Side-chain changes in a minibinder against Lachnoclostridium flavodoxin

The surface that the binder covered on Lachnoclostridium flavodoxin combined a largely hydrophobic helical face with a neighbouring loop bearing a tryptophan, and had basic side chains at its edge. The 78-residue minibinder lay across it with its third and fourth helices. All structures and outcomes described here were computed, with binding judged from modelled interfaces and never measured.

Target sequence: MKTNSKTLVMFYSFTGHTKEMAEKQAQKYNATLVEVKESKKRSKLNAYLTGCVQARKQSSTKIDAVNVNFSNYDHIIIGAPIWWGLPAPAFNSIVEMIPSGKEVDLFFLSGSGNTAKTRNKIKQVLSRRNLKVSKYMDLKG

Starting binder sequence: GLSPAERRRLRQREARRAVRELRAAERREGRPSREAIRAVVSRLKSEPLALIEIMKAIFRTGNEELLDAFAEEVARQN

The two are predicted to dock like this:
């Protein structure tokens, strides 16, 4: 009997709240946990100002090299914070790494815990890469 | 001098005033006013906390077009 599937949790965290949730998800699924880091560290002011423009445009960003063999995983979970109603730019960078045709779960952390107004724009980023969103979780925090 | 809390409250009041200015210009033009946005951003270019409070105030209105236009001008001038 299989007690675990091969699950991958990939996430970006700025203040640590997304990291805490990613760790819980990894523990729940006995998953491999991968933190994605931007190549240049952001100040809080940069995140609020330049990061706003990038998130609102759904731009990707430069990230440190990530060595992941996606064929090892049949369950992928992506986590990110929400900046001004849309995911931080590194979320888009993560999505760009995932092979076409994969099924993913998403979780997002925000002050409100609500992305209803932007959910379609978020899902379009995934659908353009032929990625199926199975679970979508808006979390406060 | 003002305490940190008093400074924050002042920035919030000034942000609400700036948003009223931007929305009035938007009503006159039928779209976010580049001239009004540029004027606000230019007068506050040395005050990033004030710019952030304005962006928060715009975001709370739900006016995404105005938020995007304002944030783009902030990025252009910085």
């Amino acid at each position: 009997m299989k007690t675990n599937s091969k699950t991958l949790v990939m996430f970006y965290s700025f203040t640590g709240h997304t990291k805490e949730m990613a760790e819980k998800q990894a523990q729940k699924y006995n998953a491999t946990l991968v933190e994605v880091k931007e190549s240049k560290k952001r100040s809080k002011l940069n995140a609020y100002l330049t990061g706003c423009v990038q998130a609102r445009k759904q731009s990707s960003t430069k990230i440190d090299a990530v060595n992941v063999n996606f064929s090892n995983y049949d369950h992928i979970i992506i986590g990110a914070p929400i900046w001004w109603g849309l995911p931080a730019p590194a979320f888009n960078s993560i999505v760009e790494m995932i092979p076409s045709g994969k099924e993913v779960d998403l979780f997002f952390l925000s002050g409100s815990g609500n992305t209803a107004k932007t959910r379609n724009k978020i899902k379009q980023v995934l659908s353009r890469r032929n990625l199926k969103v199975s679970k979508y979780m808006d979390l406060k925090g | 001098g003002l305490s940190p809390a008093e400074r924050r409250r002042l920035r919030q009041r000034e942000a609400r005033r700036a948003v009223r200015e931007l929305r009035a210009a938007e009503r006159r033009e039928g779209r976010p006013s580049r001239e009004a946005i540029r004027a606000v951003v230019s007068r506050l270019k040395s005050e990033p906390l004030a710019l952030i409070e304005i962006m928060k105030a715009i975001f709370r209105t739900g006016n995404e077009e105005l938020l995007d236009a304002f944030a783009e001008e902030v990025a252009r001038q910085n």

Each candidate carried one or two swaps in the binder and was compared with the incumbent, the best design up to that point.

The first candidate, M55I/D68W, was a far poorer predicted binder. Binder Met55 had packed against target Cys52 and Trp84, while Asp68 had formed a salt bridge with target Arg56. The variant could not be placed with confidence. Either branching at position 55 or replacing a carboxylate with a bulky indole could have been responsible.

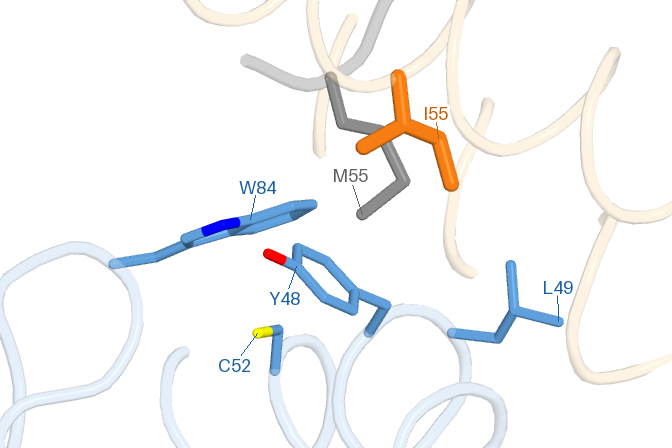
M55I is shown near target Tyr48, Leu49, Cys52 and Trp84, with the old side chain gray, the new one orange and target residues blue. The close-ups each come from a single predicted structure, whose polar contacts are dashed; the description keeps to bonds found in a majority of the models.

P48L/A71S was predicted to be harmful. Binder Pro48 had rested on target Leu45, and Ala71 had grazed target Cys52 and Val53. No reliable binding mode emerged, and the loss of proline's rigidity could not be separated from the addition of a hydroxyl beside nonpolar residues.

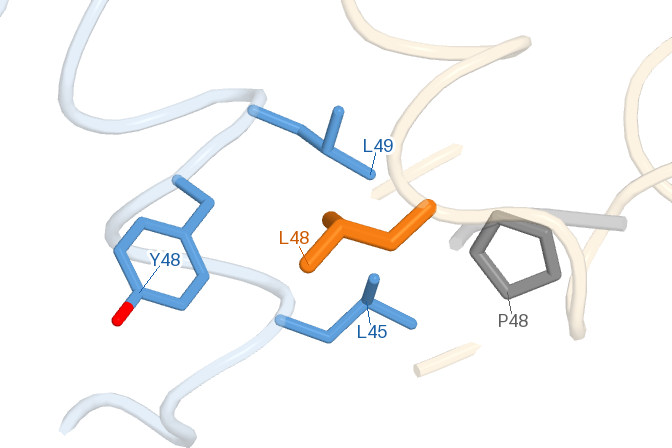
P48L is shown with target Leu45, Tyr48 and Leu49.

With F59Y, predicted affinity rose. Binder Phe59 had packed on target Trp84 and Gly85. Tyrosine kept the contact with Trp84 and added a hydrogen bond to the Gly85 backbone, suggesting that this loop suited an aromatic ring with a polar tip. This candidate became the incumbent.

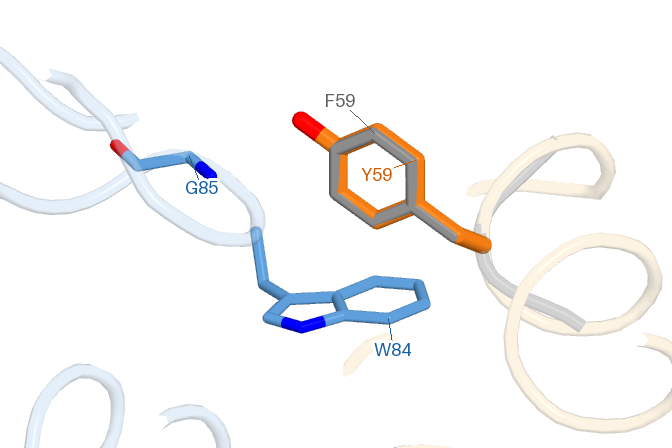
F59Y is shown beside target Trp84 and Gly85.

E26Q was predicted to be harmless, leaving the result about level. Neither glutamate nor glutamine at this site in the binder's first helix made a lasting target contact. Binder Leu67 settled against target Arg56 without evident benefit, and the swap was not kept.

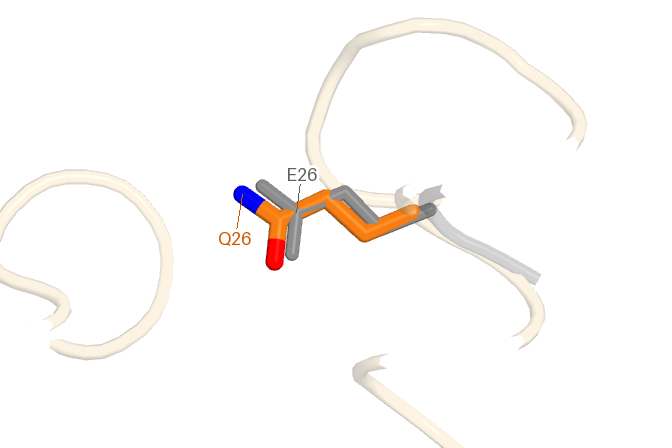
E26Q is shown, with no target residue near enough to draw.

L67M/E72D was expected to reduce affinity sharply. In the fourth helix, binder Leu67 had only brushed target Arg56 and Trp84, and Glu72 had paired with target Lys57. Both swaps were chemically conservative, yet the variant's placement was uncertain, and this pair alone could not show which was at fault.

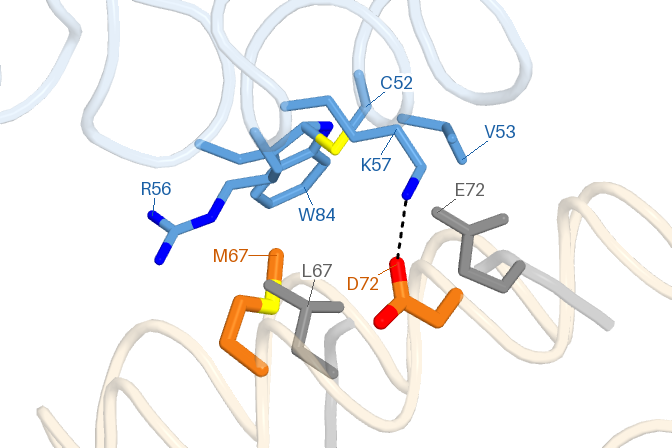
L67M/E72D is shown with target Cys52, Val53, Arg56, Lys57 and Trp84.

V74L was inferior by the score. Binder Val74 had lightly touched target Leu49, whereas the longer leucine lightly touched Val53. Binder Leu67 and Ala71 gained packing on target Arg56 and Val53, respectively, but the Glu72 salt bridge to target Lys57 disappeared. The extra bulk may have shifted how the fourth helix sat.

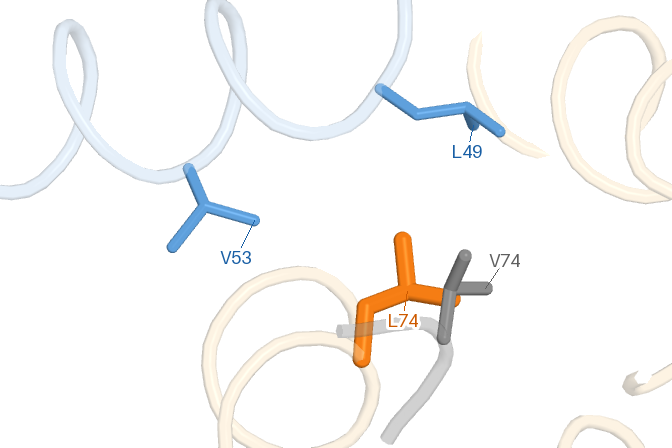
V74L is shown near target Leu49 and Val53.

S46G/V74L was also a poorer predicted binder. Position 46, in a binder loop, had no persistent target contact as serine or glycine. Leu74 now packed on target Val53, binder Leu67 and Ala71 met target Arg56, and binder Asp68 paired with target Lys121, while the bridge to Lys57 was again lost. The added contacts brought no gain, and both results argued for the smaller valine.

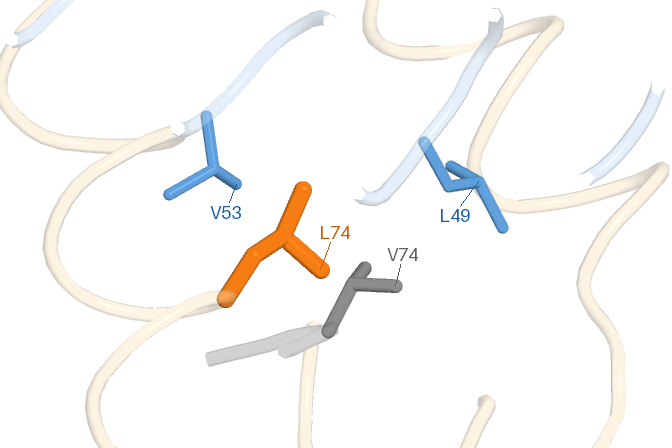
V74L, from the double swap, is shown with target Leu49 and Val53.

For L49D/Y59K, predicted affinity fell steeply, and the model found no dependable arrangement of the complex. Binder Leu49 had made slight contact with target Leu45, and Tyr59 had engaged target Trp84 and the Gly85 backbone. Both swaps put charge beside nonpolar surface, and one removed an aromatic ring, so either could have contributed.

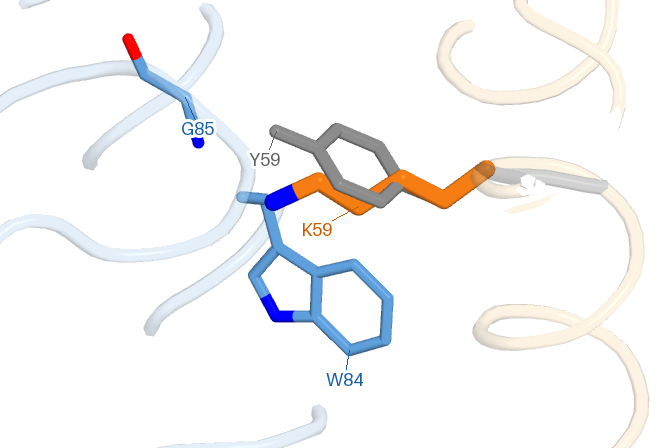
Y59K, overlaid on the earlier design's pose, is shown with target Trp84 and Gly85.

E64D/L67R was predicted to be very harmful. Binder Glu64 had formed salt bridges with target Arg56 and Lys117, also packing on the latter, while Leu67 lay loosely by target Arg56 and Trp84. The new contacts could not be established. A shorter acid might have fallen short of its partners, and an arginine might have been repelled by Arg56.

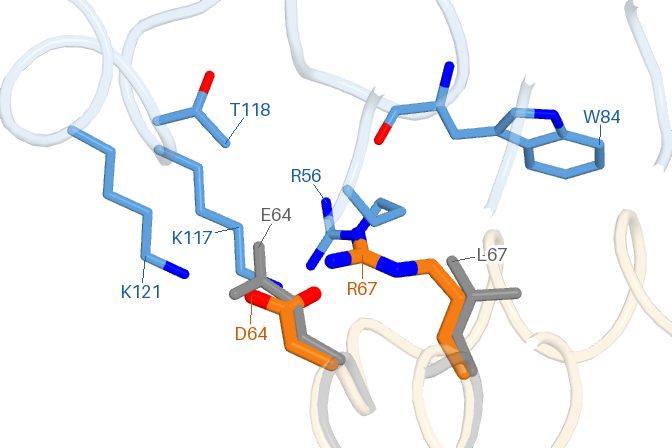
E64D/L67R, overlaid on the earlier design's pose, is shown with target Arg56, Trp84, Lys117, Thr118 and Lys121.

E72D alone was far inferior by the score. Binder Glu72 had paired with target Lys57, and the aspartate variant had no well-defined position on the target. The charge was unchanged, which pointed to side-chain length or aspartate's weaker helix preference. This swap was therefore sufficient to account for the earlier L67M/E72D result.

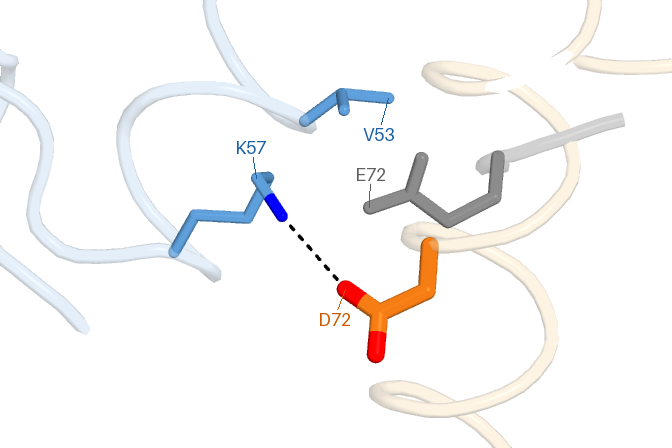
E72D is shown near target Val53 and Lys57.

R9A/L67M was expected to enhance affinity greatly. Position 9, in the first helix, made no regular target contact before or after. Where binder Leu67 had only skimmed target Arg56 and Trp84, Met67 packed against both, plausibly because its flexible chain could fit between them. Binder Leu51 gained packing on target Leu49, Ile58 reached target Trp84, and Met55 formed a backbone hydrogen bond with Trp84. Three contacts were lost: binder Met55 with target Cys52, Lys56 with target Trp84, and Glu72 with target Lys57. Methionine was the likelier cause of the gain, but a contribution from R9A could not be excluded. Both swaps passed into the new incumbent.

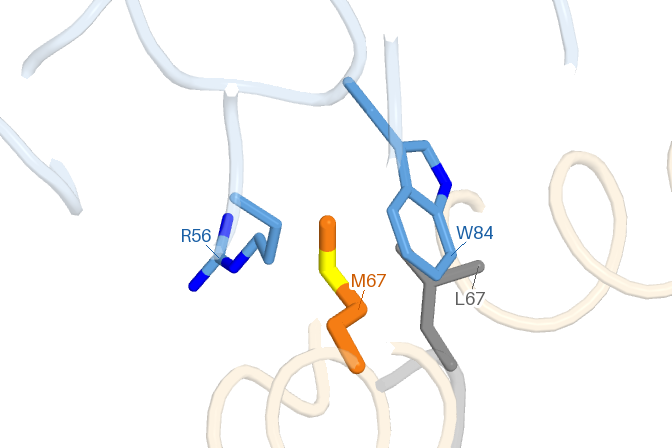
L67M is shown beside target Arg56 and Trp84.

On this background, E72D made a much poorer predicted binder. Binder Glu72 no longer held a stable target contact, whereas Asp72 formed a salt bridge with target Lys57. Binder Met55 moved to target Val53, losing its packing on Leu49 and Trp84 and its backbone hydrogen bond, although binder Lys56 and Tyr59 gained contacts with target Trp84 and Gly85, respectively. A bridge to Lys57 was thus no guarantee of benefit, and aspartate may have made it at the expense of central packing.

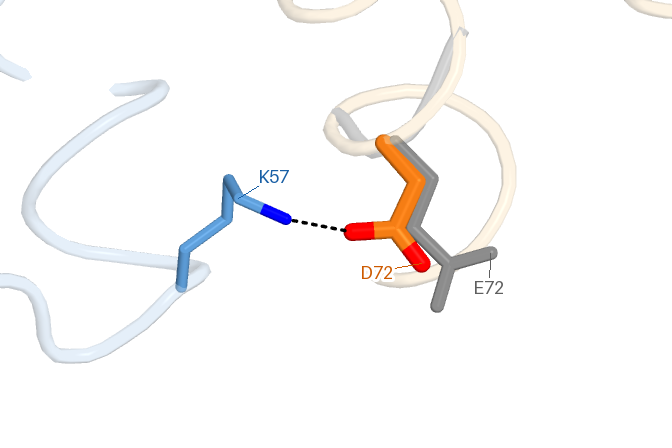
E72D is shown with target Lys57.

Predicted affinity fell markedly with E64P. Binder Glu64 had paired with target Arg56 and packed on Lys117, and the variant yielded no trustworthy complex. Proline removed both the charge and the reach of glutamate, and may also have strained the backbone early in the fourth helix.

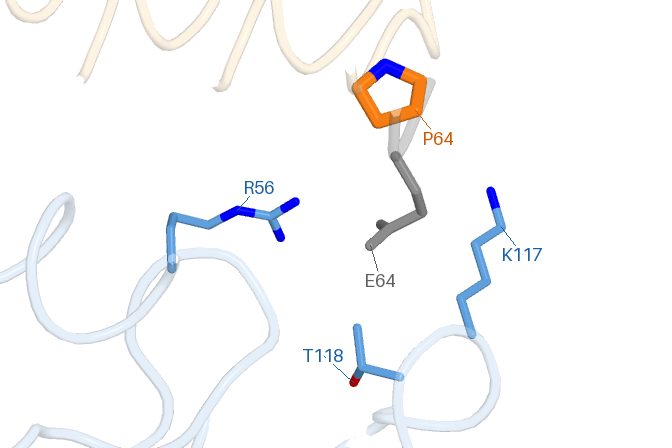
E64P is shown near target Arg56, Lys117 and Thr118.

S33D was predicted to be strongly harmful. Neither residue at this binder loop position held a contact with the target, and the only interface change was that binder Leu51 lost its packing on target Leu49. The contacts did not explain so large an effect.

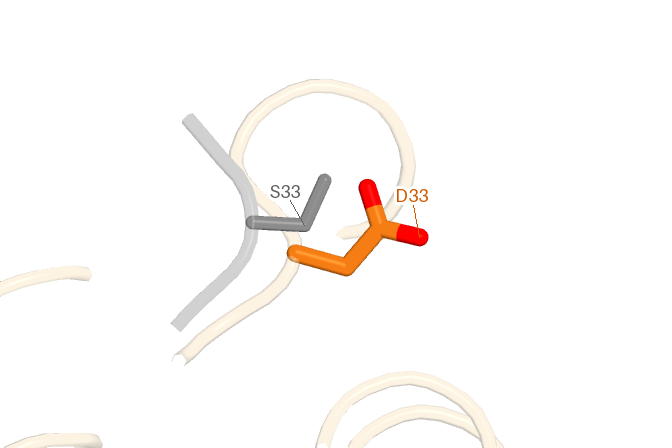
S33D is shown, with no target residue close enough to include.

Q12E left predicted affinity essentially unchanged and was not adopted. This first-helix position engaged the target as neither glutamine nor glutamate, so the added charge apparently mattered little.

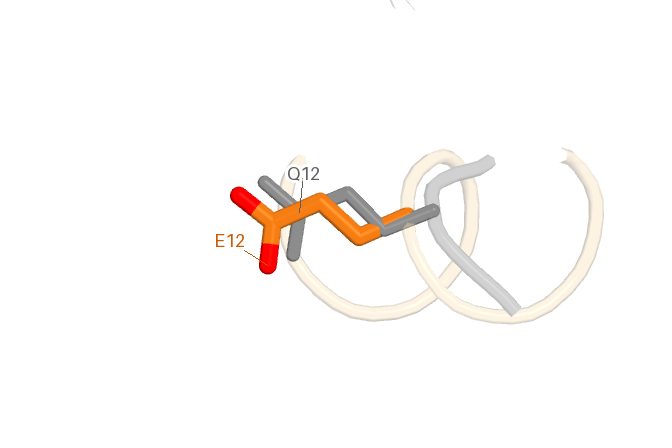
Q12E is shown, with no target residue within drawing range.

A71L was expected to reduce affinity severely. Binder Ala71 had packed on target Val53 and Arg56, and with leucine the binder could not be reliably positioned. The close approach of the two helices probably left room for little more than a methyl group.

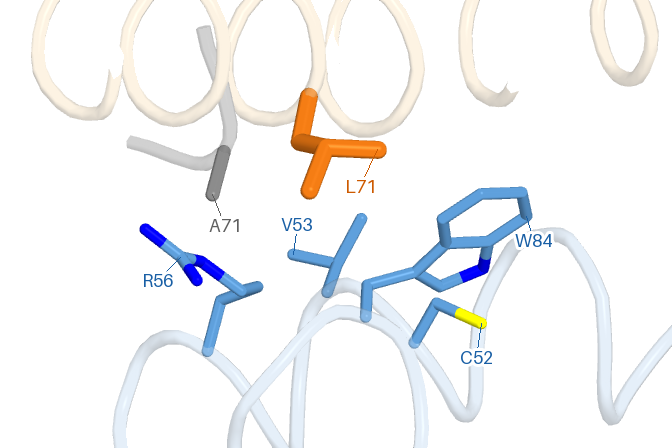
A71L is shown with target Cys52, Val53, Arg56 and Trp84.

The best design overall carried R9A/F59Y/L67M. It was a far better predicted binder than the starting design, and its interface was modelled with confidence.

Final binder sequence: GLSPAERRALRQREARRAVRELRAAERREGRPSREAIRAVVSRLKSEPLALIEIMKAIYRTGNEELMDAFAEEVARQN

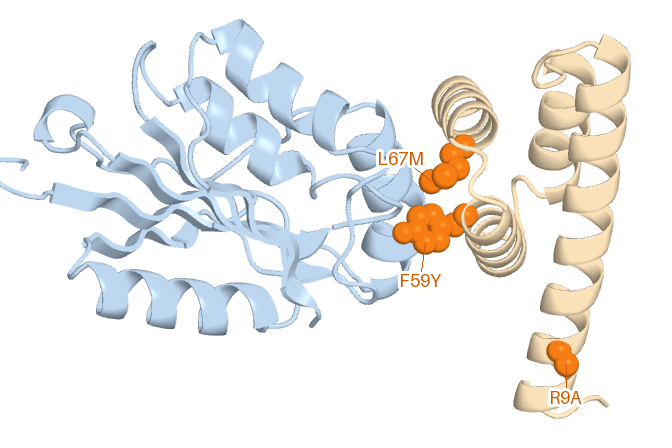
The final complex is shown with the target pale blue, the binder pale orange and the side chains that differ from the start as orange spheres.

The predictions favored a binder that surrounded target Trp84 with hydrophobic side chains, here Met55, Ile58, Tyr59, Met67 and Phe70. Tyrosine was preferred to phenylalanine at position 59, although its hydrogen bond to target Gly85 was not evident in the final model. Binder Pro48, Leu51 and Ile52 covered the nonpolar stretch formed by target Leu45, Tyr48 and Leu49, while the compact Ala71 and Val74 sat against target Val53. At the basic edge, the models favored acids, with binder Glu64 and Asp68 pairing with target Arg56, and Asp68 also with target Lys121.

The predictions disfavored leucine at binder positions 71 and 74, proline at 64, and aspartate at 72 or 33. More tentatively, since these swaps came only in pairs, they also disfavored lysine or arginine next to target Trp84 and the loss of the acid at binder position 68.